Target, an anti-anti-sigma factor from Pseudonocardia: MTRPRPHTHVMLVEKREHPTGAVLLTIHGEIDAATSPALERRLRDYSGTTDRVVLDLREVTFLSVHAITMLTATHTHAASRGTALQLIVGRGSPVERALLVTDRLHPSPLAITITDER

Starting antibody Fv: VH: QVQLVQSGAEVKKPGSSVKVSCKASGGTFSRYYISWVRQAPGQGLEWMGGIVPILGTANYAQKFQGRVTITADESTSTAYMELSSLRSEDTAVYYCARSLSDDDDHGFVLLDGLAIWGQGTTVTVSS VL: QSALTQPASVSASPGQSITISCTGTSSNIGRGYFVSWYQQHPGKAPKLLIFDDKKRPSGVSHRFSGSKSGNTASLTISGLQAEDEADYYCASRLDNFREVFGTGTKVTVL

Structure prediction before any mutation:
């Protein structure tokens, strides 16, 4: 296991739109209380405009409990507008560990795909 | 008003190196994507590479890999592009440019369009 | 990695509309990566006109509009004016900061 990085409170987003209209967001860095509001706003902007938003979290180095709460609320909001929110998570990643710990406390409605590939 | 101010024109001999600076004034620097784009005389725009200063992550176009180094100094709000082993075909105007700034102080880095451009730095490579 | 293909030149009279094509491949535009458009007058730095395929930054005229289908993005300039005479470049933002510019189009207002 690598040593945890110092928190930079920075999130980088790369994006593309699948020809079928799904929006794919690849997130780098940290999703925490500092970065979550901007991400939440962007996800809400897609709600109701596409059938699916895929968050690729394989390059995320830190996922806070606040961020998991935000993603859960955003999932519910997007679903009410006809938009599915799906997460791609790396097996053995910091994100997978954070989601597993949180799920034991509060079972998650998030649609998560665990993958070994990058 | 944010501006990118580049270093002055340079005349270089083949085989030498050039280092162009790009200073951000009137705004924040470290949480933005900074891109380097060049344009040879009468030619189109060509992406060379880019950096997000606070992440320290730089990436380069394959054509320039091994000859270009892009760095940033957060304390002076200055990005640098250094191109080595210069040839005559490296004669061009070199631009730095910064991405759009929708969420500039919330730790969110956008790679959207390049909204702010430096004035350009002419580098002439001749014997 | 090849540049995106644009026509070398397009011309029209004032008041007419023109469309500039930007054709990539299934590995860039056709994979869904977003396209930006830039205007460049002689001796000046490029100016961003369109990002995310069809969005205009604040202060850009509504006469400029963008679209994308398949491997091709398009910039439409309606109500052509003399100041629209310039070079126009598309660009596609890929993964890992990578960006591919188009070959450029000179627009001439007759």
């Amino acid at each position: 296991m690598t040593r945890p990085r110092p928190h930079t409170h920075v999130m980088l987003v790369e994006k593309r739109e699948h020809p079928t209209g799904a929006v794919l967001l690849t997130i780098h860095g940290e999703i925490d209380a500092a970065t979550s509001p901007a991400l939440e706003r962007r996800l809400r902007d897609y709600s109701g405009t596409t059938d699916r938003v895929v968050l690729d979290l394989r390059e995320v180095t830190f996922l806070s409990v606040h961020a998991i709460t935000m993603l859960t609320a955003t999932h519910t909001h997007a679903a009410s507008r006809g938009t599915a929110l799906q997460l791609i998570v790396g097996r053995g990643s910091p994100v997978e560990r954070a989601l597993l710990v949180t799920d034991r406390l509060h079972p998650s409605p998030l649609a998560i795909t665990i993958t070994d590939e990058r | 008003q944010v501006q990118l101010v580049q270093s002055g024109a340079e005349v270089k001999k083949p085989g030498s190196s050039v280092k162009v600076s790009c200073k951000a004034s009137g705004g924040t620097f470290s949480r933005y994507y900074i891109s380097w784009v060049r344009q040879a005389p009468g030619q189109g725009l060509e992406w060379m590479g880019g950096i997000v200063p606070i992440l320290g992550t730089a990436n380069y176009a394959q054509k320039f890999q091994g000859r270009v180094t892009i760095t940033a100094d957060e304390s002076t709000s200055t990005a640098y592009m250094e191109l080595s082993s210069l040839r005559s075909e490296d004669t061009a105007v070199y631009y730095c440019a910064r991405s759009l700034s929708d969420d500039d102080d919330h730790g969110f880095v956008l790679l959207d369009g390049l909204a702010i451009w430096g004035q350009g730095t002419t580098v002439t490579v001749s014997s | 990695q090849s540049a995106l293909t644009q026509p070398a030149s397009v011309s029209a009279s004032p008041g007419q509309s023109i469309t500039i094509s930007c054709t990539g491949t299934s590995s860039n535009i056709g994979r869904g990566y977003f396209v930006s458009w830039y205007q460049q007058h002689p001796g000046k730095a490029p100016k961003l006109l369109i990002f995310d395929d069809k969005k205009r930054p604040s202060g850009v005229s509504h006469r400029f509009s963008g679209s994308k289908s398949g491997n091709t993005a398009s910039l439409t300039i309606s109500g052509l004016q003399a100041e629209d005479e310039a070079d126009y470049y598309c660009a596609s933002r890929l993964d890992n900061f990578r960006e591919v510019f188009g070959t450029g189009t000179k627009v001439t207002v007759l």

The site comprised target strand residues Met11 to His18, Leu25, Ile27 and His28, helical residues Thr35, Ala38, Leu39, Arg41 and Arg42, and nearby loop residues including His9 and Val10. Antibody residues are labelled heavy or light and numbered sequentially along each chain; residues without a chain label belong to the target. All structures and binding outcomes were predicted by computation, and none was measured experimentally. Each trial modified the template, meaning the best design up to that point.

Trial 1 combined heavy His106→Gln with light Arg31→Glu and was predicted to be neutral. Heavy Gln106, like the histidine, only grazed Ala34 and Thr35. Light Glu31 replaced a like-charge approach to Arg16 with a salt bridge, but this brought no net gain, and the starting design remained the template.

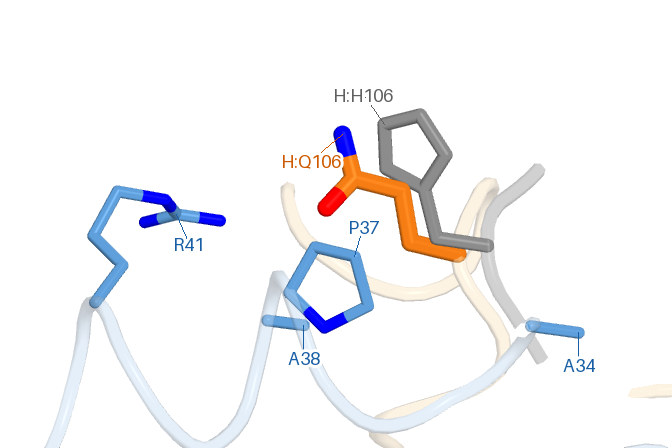
Heavy His106→Gln near Ala34, Pro37, Ala38 and Arg41, with the old side chain gray, the new one orange and target residues blue. Here and below, any dashes link polar atoms that lie close in one sampled model; a bond that most other predictions lack is treated as absent in the text.

In trial 2, heavy Val109→Ile and light Phe34→Asn left predicted binding about the same. The isoleucine preserved the backbone hydrogen bonds with Met11 and Val13 and added contact with Val10, whereas the asparagine gave up the ring's packing along Lys15, Arg16 and Glu17. Gain and loss may have cancelled, and neither change was kept.

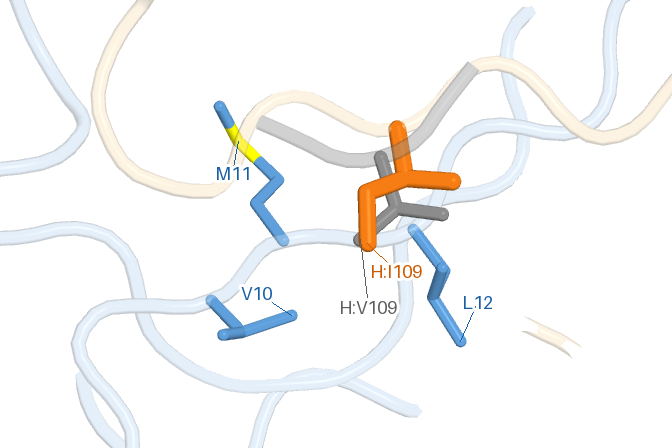
Heavy Val109→Ile beside Val10, Met11 and Leu12.

Trial 3 introduced heavy Asp103→Ser, light Tyr33→Gly and light Leu94→Val, and the modelled interaction got weaker. The serine lost the salt bridge with Arg42, and the glycine lost the tyrosine's packing against Arg16. Light position 94 stayed marginal to Glu14, so the first two changes were the likelier causes.

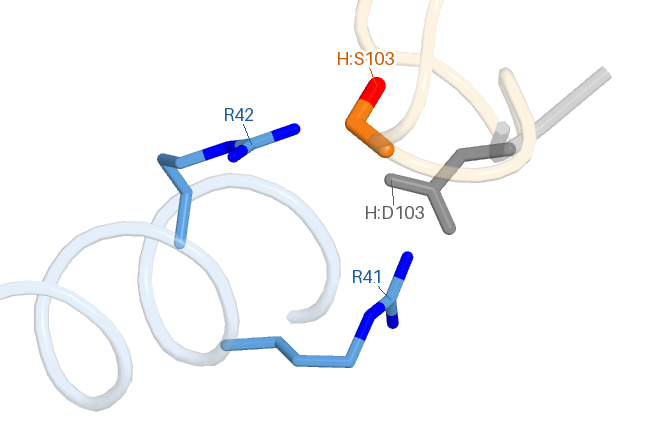
Heavy Asp103→Ser near Arg41 and Arg42, with the old binder superimposed on the new pose.

Heavy Gly107→Leu and light Phe34→Glu, in trial 4, were predicted to be damaging. The leucine lay against Met11, Val13 and Ala38 but lacked the glycine's backbone hydrogen bond with Met11. The glutamate only skimmed Lys15 and Arg16, so its complementary charge apparently did not substitute for the ring's packing.

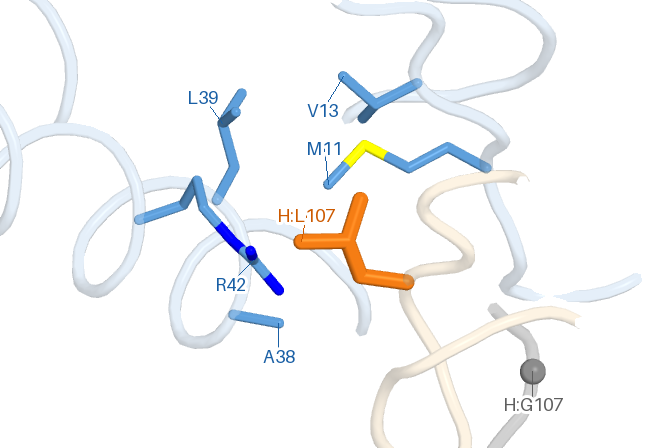
Heavy Gly107→Leu among Met11, Val13, Ala38, Leu39 and Arg42, with the old binder superimposed on the new pose.

With heavy Arg31→Ile and light Gly30→Pro in trial 5, predicted binding was far weaker. The variant could not be placed reliably on the target. The arginine had made no consistent contact and the glycine had only brushed Pro19, so the contacts did not explain the loss, although proline might have distorted light CDR1.

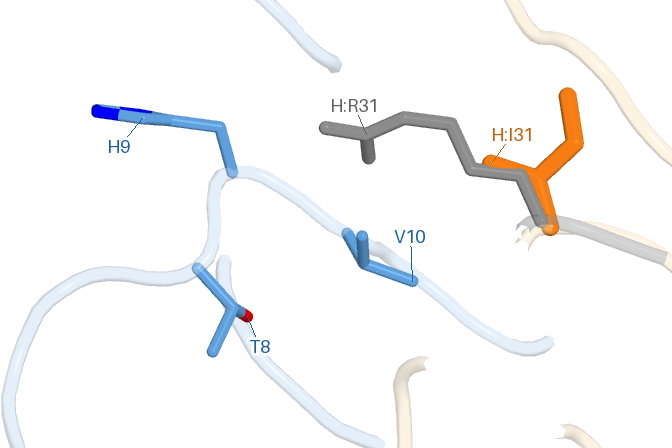
Heavy Arg31→Ile near Thr8, His9 and Val10, with the variant superimposed on the earlier design's pose.

Trial 6 paired heavy Leu55→Asp with light Asp95→Asn and was predicted to be beneficial. Heavy Asp55 stayed against Leu12 but no longer reached Val10. The neutral amide of light Asn95 removed a negative charge from beside Glu14, plausibly relieving repulsion, though neither change was tested alone. Heavy Val52 also gained contact with Leu12, and light Phe97 with His28. This variant became the template.

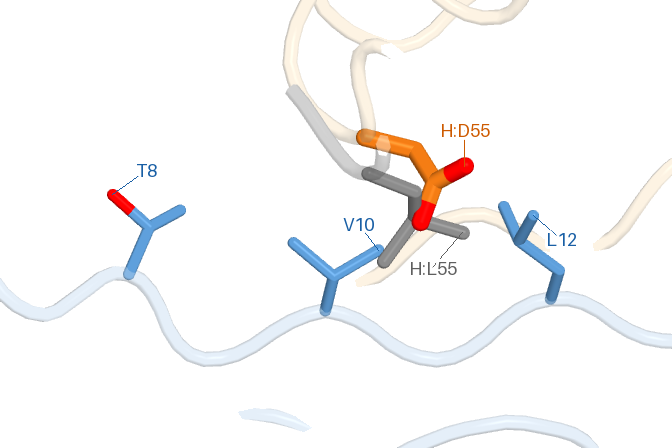
Heavy Leu55→Asp beside Thr8, Val10 and Leu12.

In trial 7, heavy Gly107→Glu and light Asn96→Leu made the modelled interaction much weaker. Where the glycine had made only glancing contact in this template, heavy Glu107 rested on Thr35 and formed a backbone hydrogen bond with Met11. Light Leu96 exchanged a backbone hydrogen bond to Glu14 for packing against Glu14 and His28. Its neighbour, light Phe97, lost its hold on both residues, suggesting that the leucine had displaced it.

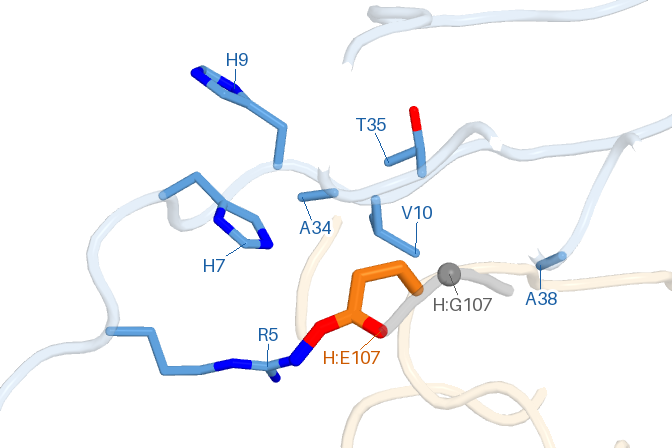
Heavy Gly107→Glu with surrounding target residues, including His9, Val10, Thr35 and Ala38.

Trial 8 combined heavy Gly107→Glu with heavy Leu111→Met, and predicted binding was stronger. The glutamate again bonded to Met11 through the backbone and now lay against both His9 and Thr35. The methionine, like the leucine before it, was peripheral. Both changes entered the template, and the contrast with trial 7 pointed to light Leu96 as the probable liability there.

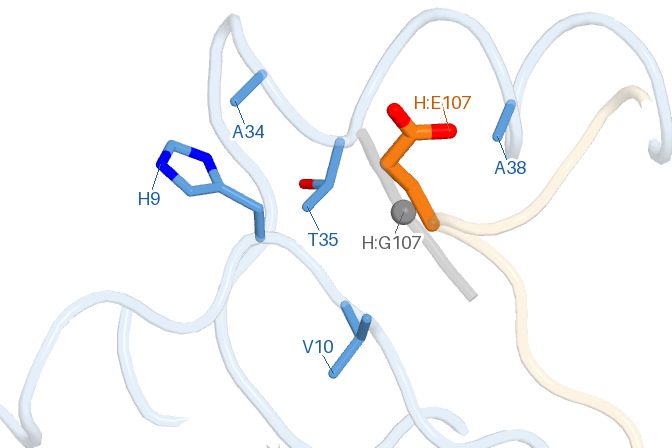
Heavy Gly107→Glu among His9, Val10, Ala34, Thr35 and Ala38.

Light Asp52→Gln and light Asn95→Arg were predicted to be deleterious in trial 9. The arginine formed a new salt bridge with Glu59, but Lys15 lost its bridges to light position 52 and heavy Asp112, and light Phe97 lost its hydrogen bond to Glu14. The new ion pair seemingly could not offset these losses along the strand.

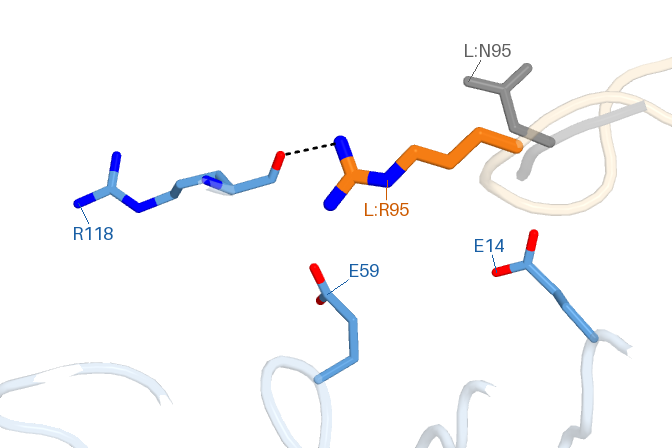
Light Asn95→Arg with Glu14, Glu59 and Arg118.

Trial 10 made the changes heavy Asp102→Asn and light Phe97→Arg, and predicted binding became far weaker. The aspartate had only been at the fringe of Arg42. The phenylalanine, however, had covered Leu12, Val13, Glu14 and His28 and hydrogen-bonded to Glu14 through its backbone, and the arginine kept only faint contact with Leu12 and Glu14. A flexible, charged side chain was probably a poor match for this partly nonpolar surface.

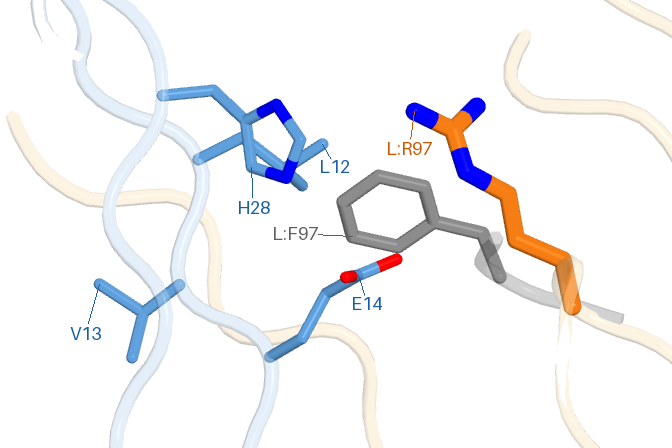
Light Phe97→Arg beside Leu12, Val13, Glu14 and His28.

In trial 11, heavy Asp55→Val, light Asp52→Glu and light Leu94→Phe were predicted to be highly damaging. The valine gained contact with Val10 but forfeited a salt bridge that heavy Asp55 made with Arg5 in this template. The longer light Glu52 still paired with Lys15, yet heavy Asp112 lost its bridge to that residue and light Lys55 came close to it. Light Phe94 remained marginal. Disturbed charge pairing was a possible cause, but the changes could not be separated.

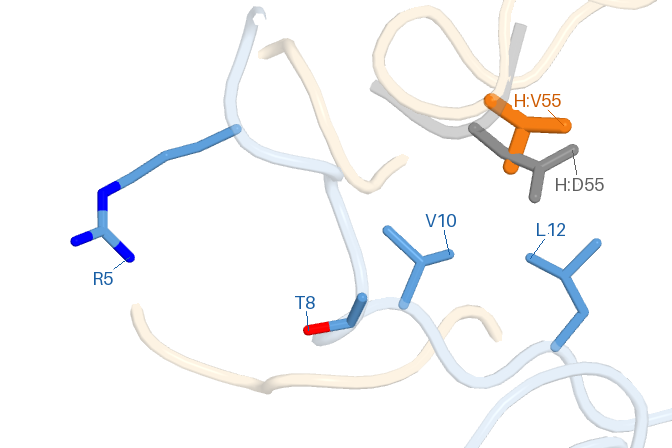
Heavy Asp55→Val near Arg5, Thr8, Val10 and Leu12.

After heavy His106→Val, heavy Glu107→Leu and heavy Val109→Ser in trial 12, the modelled interaction got far weaker. The histidine had contributed little contact, but heavy positions 107 and 109 lost their backbone hydrogen bonds to the Met11–Val13 segment, along with packing against His9, Thr35, Val10 and Leu12. The antibody also shifted on the target. Serine favors an extended backbone less than valine does, which may have helped to undo the strand-like pairing.

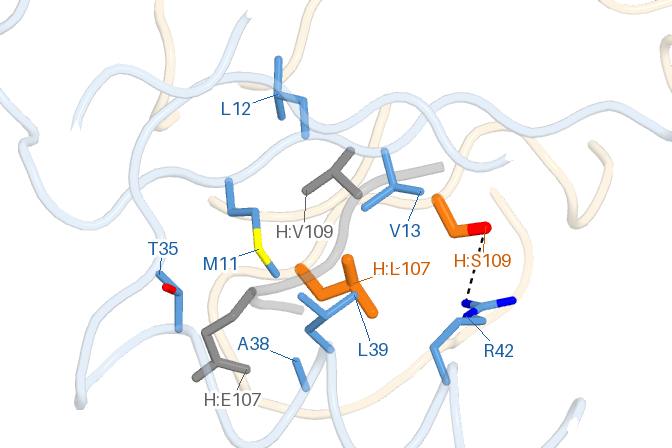
Heavy Glu107→Leu and heavy Val109→Ser with target residues including Met11, Leu12, Val13 and Thr35.

Trial 13 brought together heavy His106→Asp, light Phe34→Leu and light Asp53→Asn, a combination predicted to be advantageous. Whereas the histidine had merely grazed Val10, heavy Asp106 sat against Ala38 and formed salt bridges with Arg41 and Arg42, although heavy Asp105 lost its contacts with Ala38 and Arg41. Light Leu34 retained packing against Lys15 and traded Arg16 for Glu17, while light position 53 made no consistent contact before or after. Placing an acid by the basic helix was a plausible source of the gain, though it was not tested alone. All three changes were carried forward.

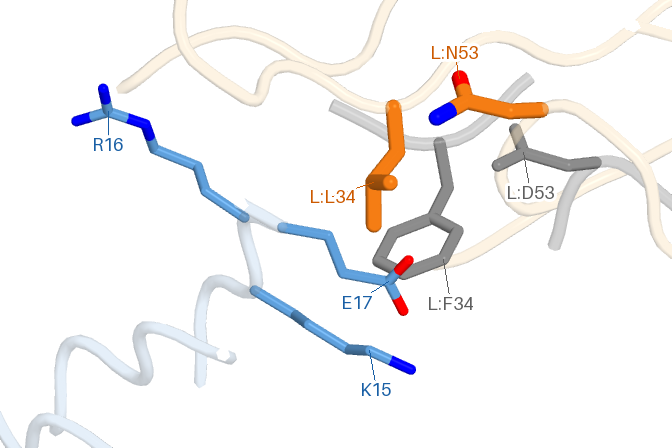
Light Phe34→Leu and light Asp53→Asn near Lys15, Arg16 and Glu17.

In trial 14, light Asn96→Leu and light Phe97→Leu were predicted to be strongly deleterious. Light Leu96 kept the backbone hydrogen bond to Glu14 this time, but light Leu97 lost its own, together with the ring's packing against Leu12, Glu14 and His28. Several heavy-chain contacts also disappeared. Hydrophobicity alone appeared insufficient at light position 97, although light Leu96, already suspect from trial 7, may have contributed.

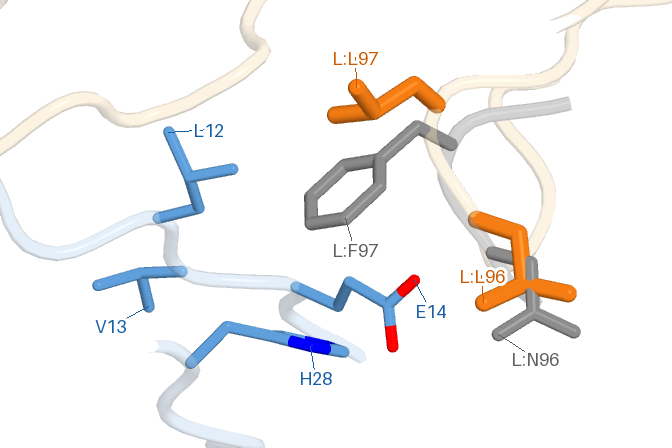
Light Phe97→Leu and light Asn96→Leu beside Leu12, Val13, Glu14 and His28.

The best design overall was that of trial 13: VH: QVQLVQSGAEVKKPGSSVKVSCKASGGTFSRYYISWVRQAPGQGLEWMGGIVPIDGTANYAQKFQGRVTITADESTSTAYMELSSLRSEDTAVYYCARSLSDDDDDEFVLMDGLAIWGQGTTVTVSS VL: QSALTQPASVSASPGQSITISCTGTSSNIGRGYLVSWYQQHPGKAPKLLIFDNKKRPSGVSHRFSGSKSGNTASLTISGLQAEDEADYYCASRLNNFREVFGTGTKVTVL

It carried heavy Leu55→Asp, His106→Asp, Gly107→Glu and Leu111→Met, and light Phe34→Leu, Asp53→Asn and Asp95→Asn. Its predicted binding was far stronger than that of the starting design, and its interface was modelled with confidence.

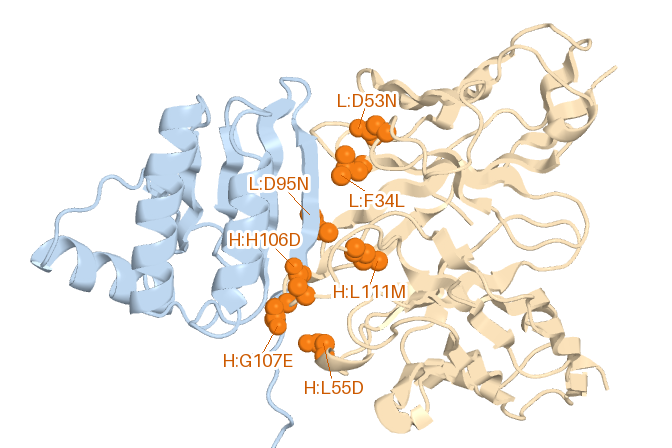
The final complex, with the target pale blue, the binder pale orange and side chains that differ from the start shown as orange spheres.

Because changes were always made in groups, the preferences at single positions remained inferences. The predictions favored a heavy CDR3 that paired backbone to backbone with Met11 and Val13, using glutamate at heavy 107 and a β-branched hydrophobic residue, valine or isoleucine, at heavy 109. Between them, heavy Phe108 spanned the nonpolar surface from strand to helix. On the light chain, they favored phenylalanine at 97 over Leu12 and His28, asparagine at 96 beside Glu14, tyrosine at 33 against Arg16, and leucine or phenylalanine at 34 against Lys15, although asparagine was tolerated there in one combination.

Among polar residues, the predictions favored aspartates at heavy 103 and 106 toward the arginine-bearing helix, aspartate at heavy 55, aspartate at light 52 opposite Lys15, and a neutral amide at light 95 near Glu14. They disfavored combinations that replaced light Phe97 or light Asp52, put leucine at light 96 or heavy 107, or joined light Pro30 with heavy Ile31. An added salt bridge was not sufficient by itself, and the favored designs matched the target's charges while preserving the hydrogen bonds and packing along its strand.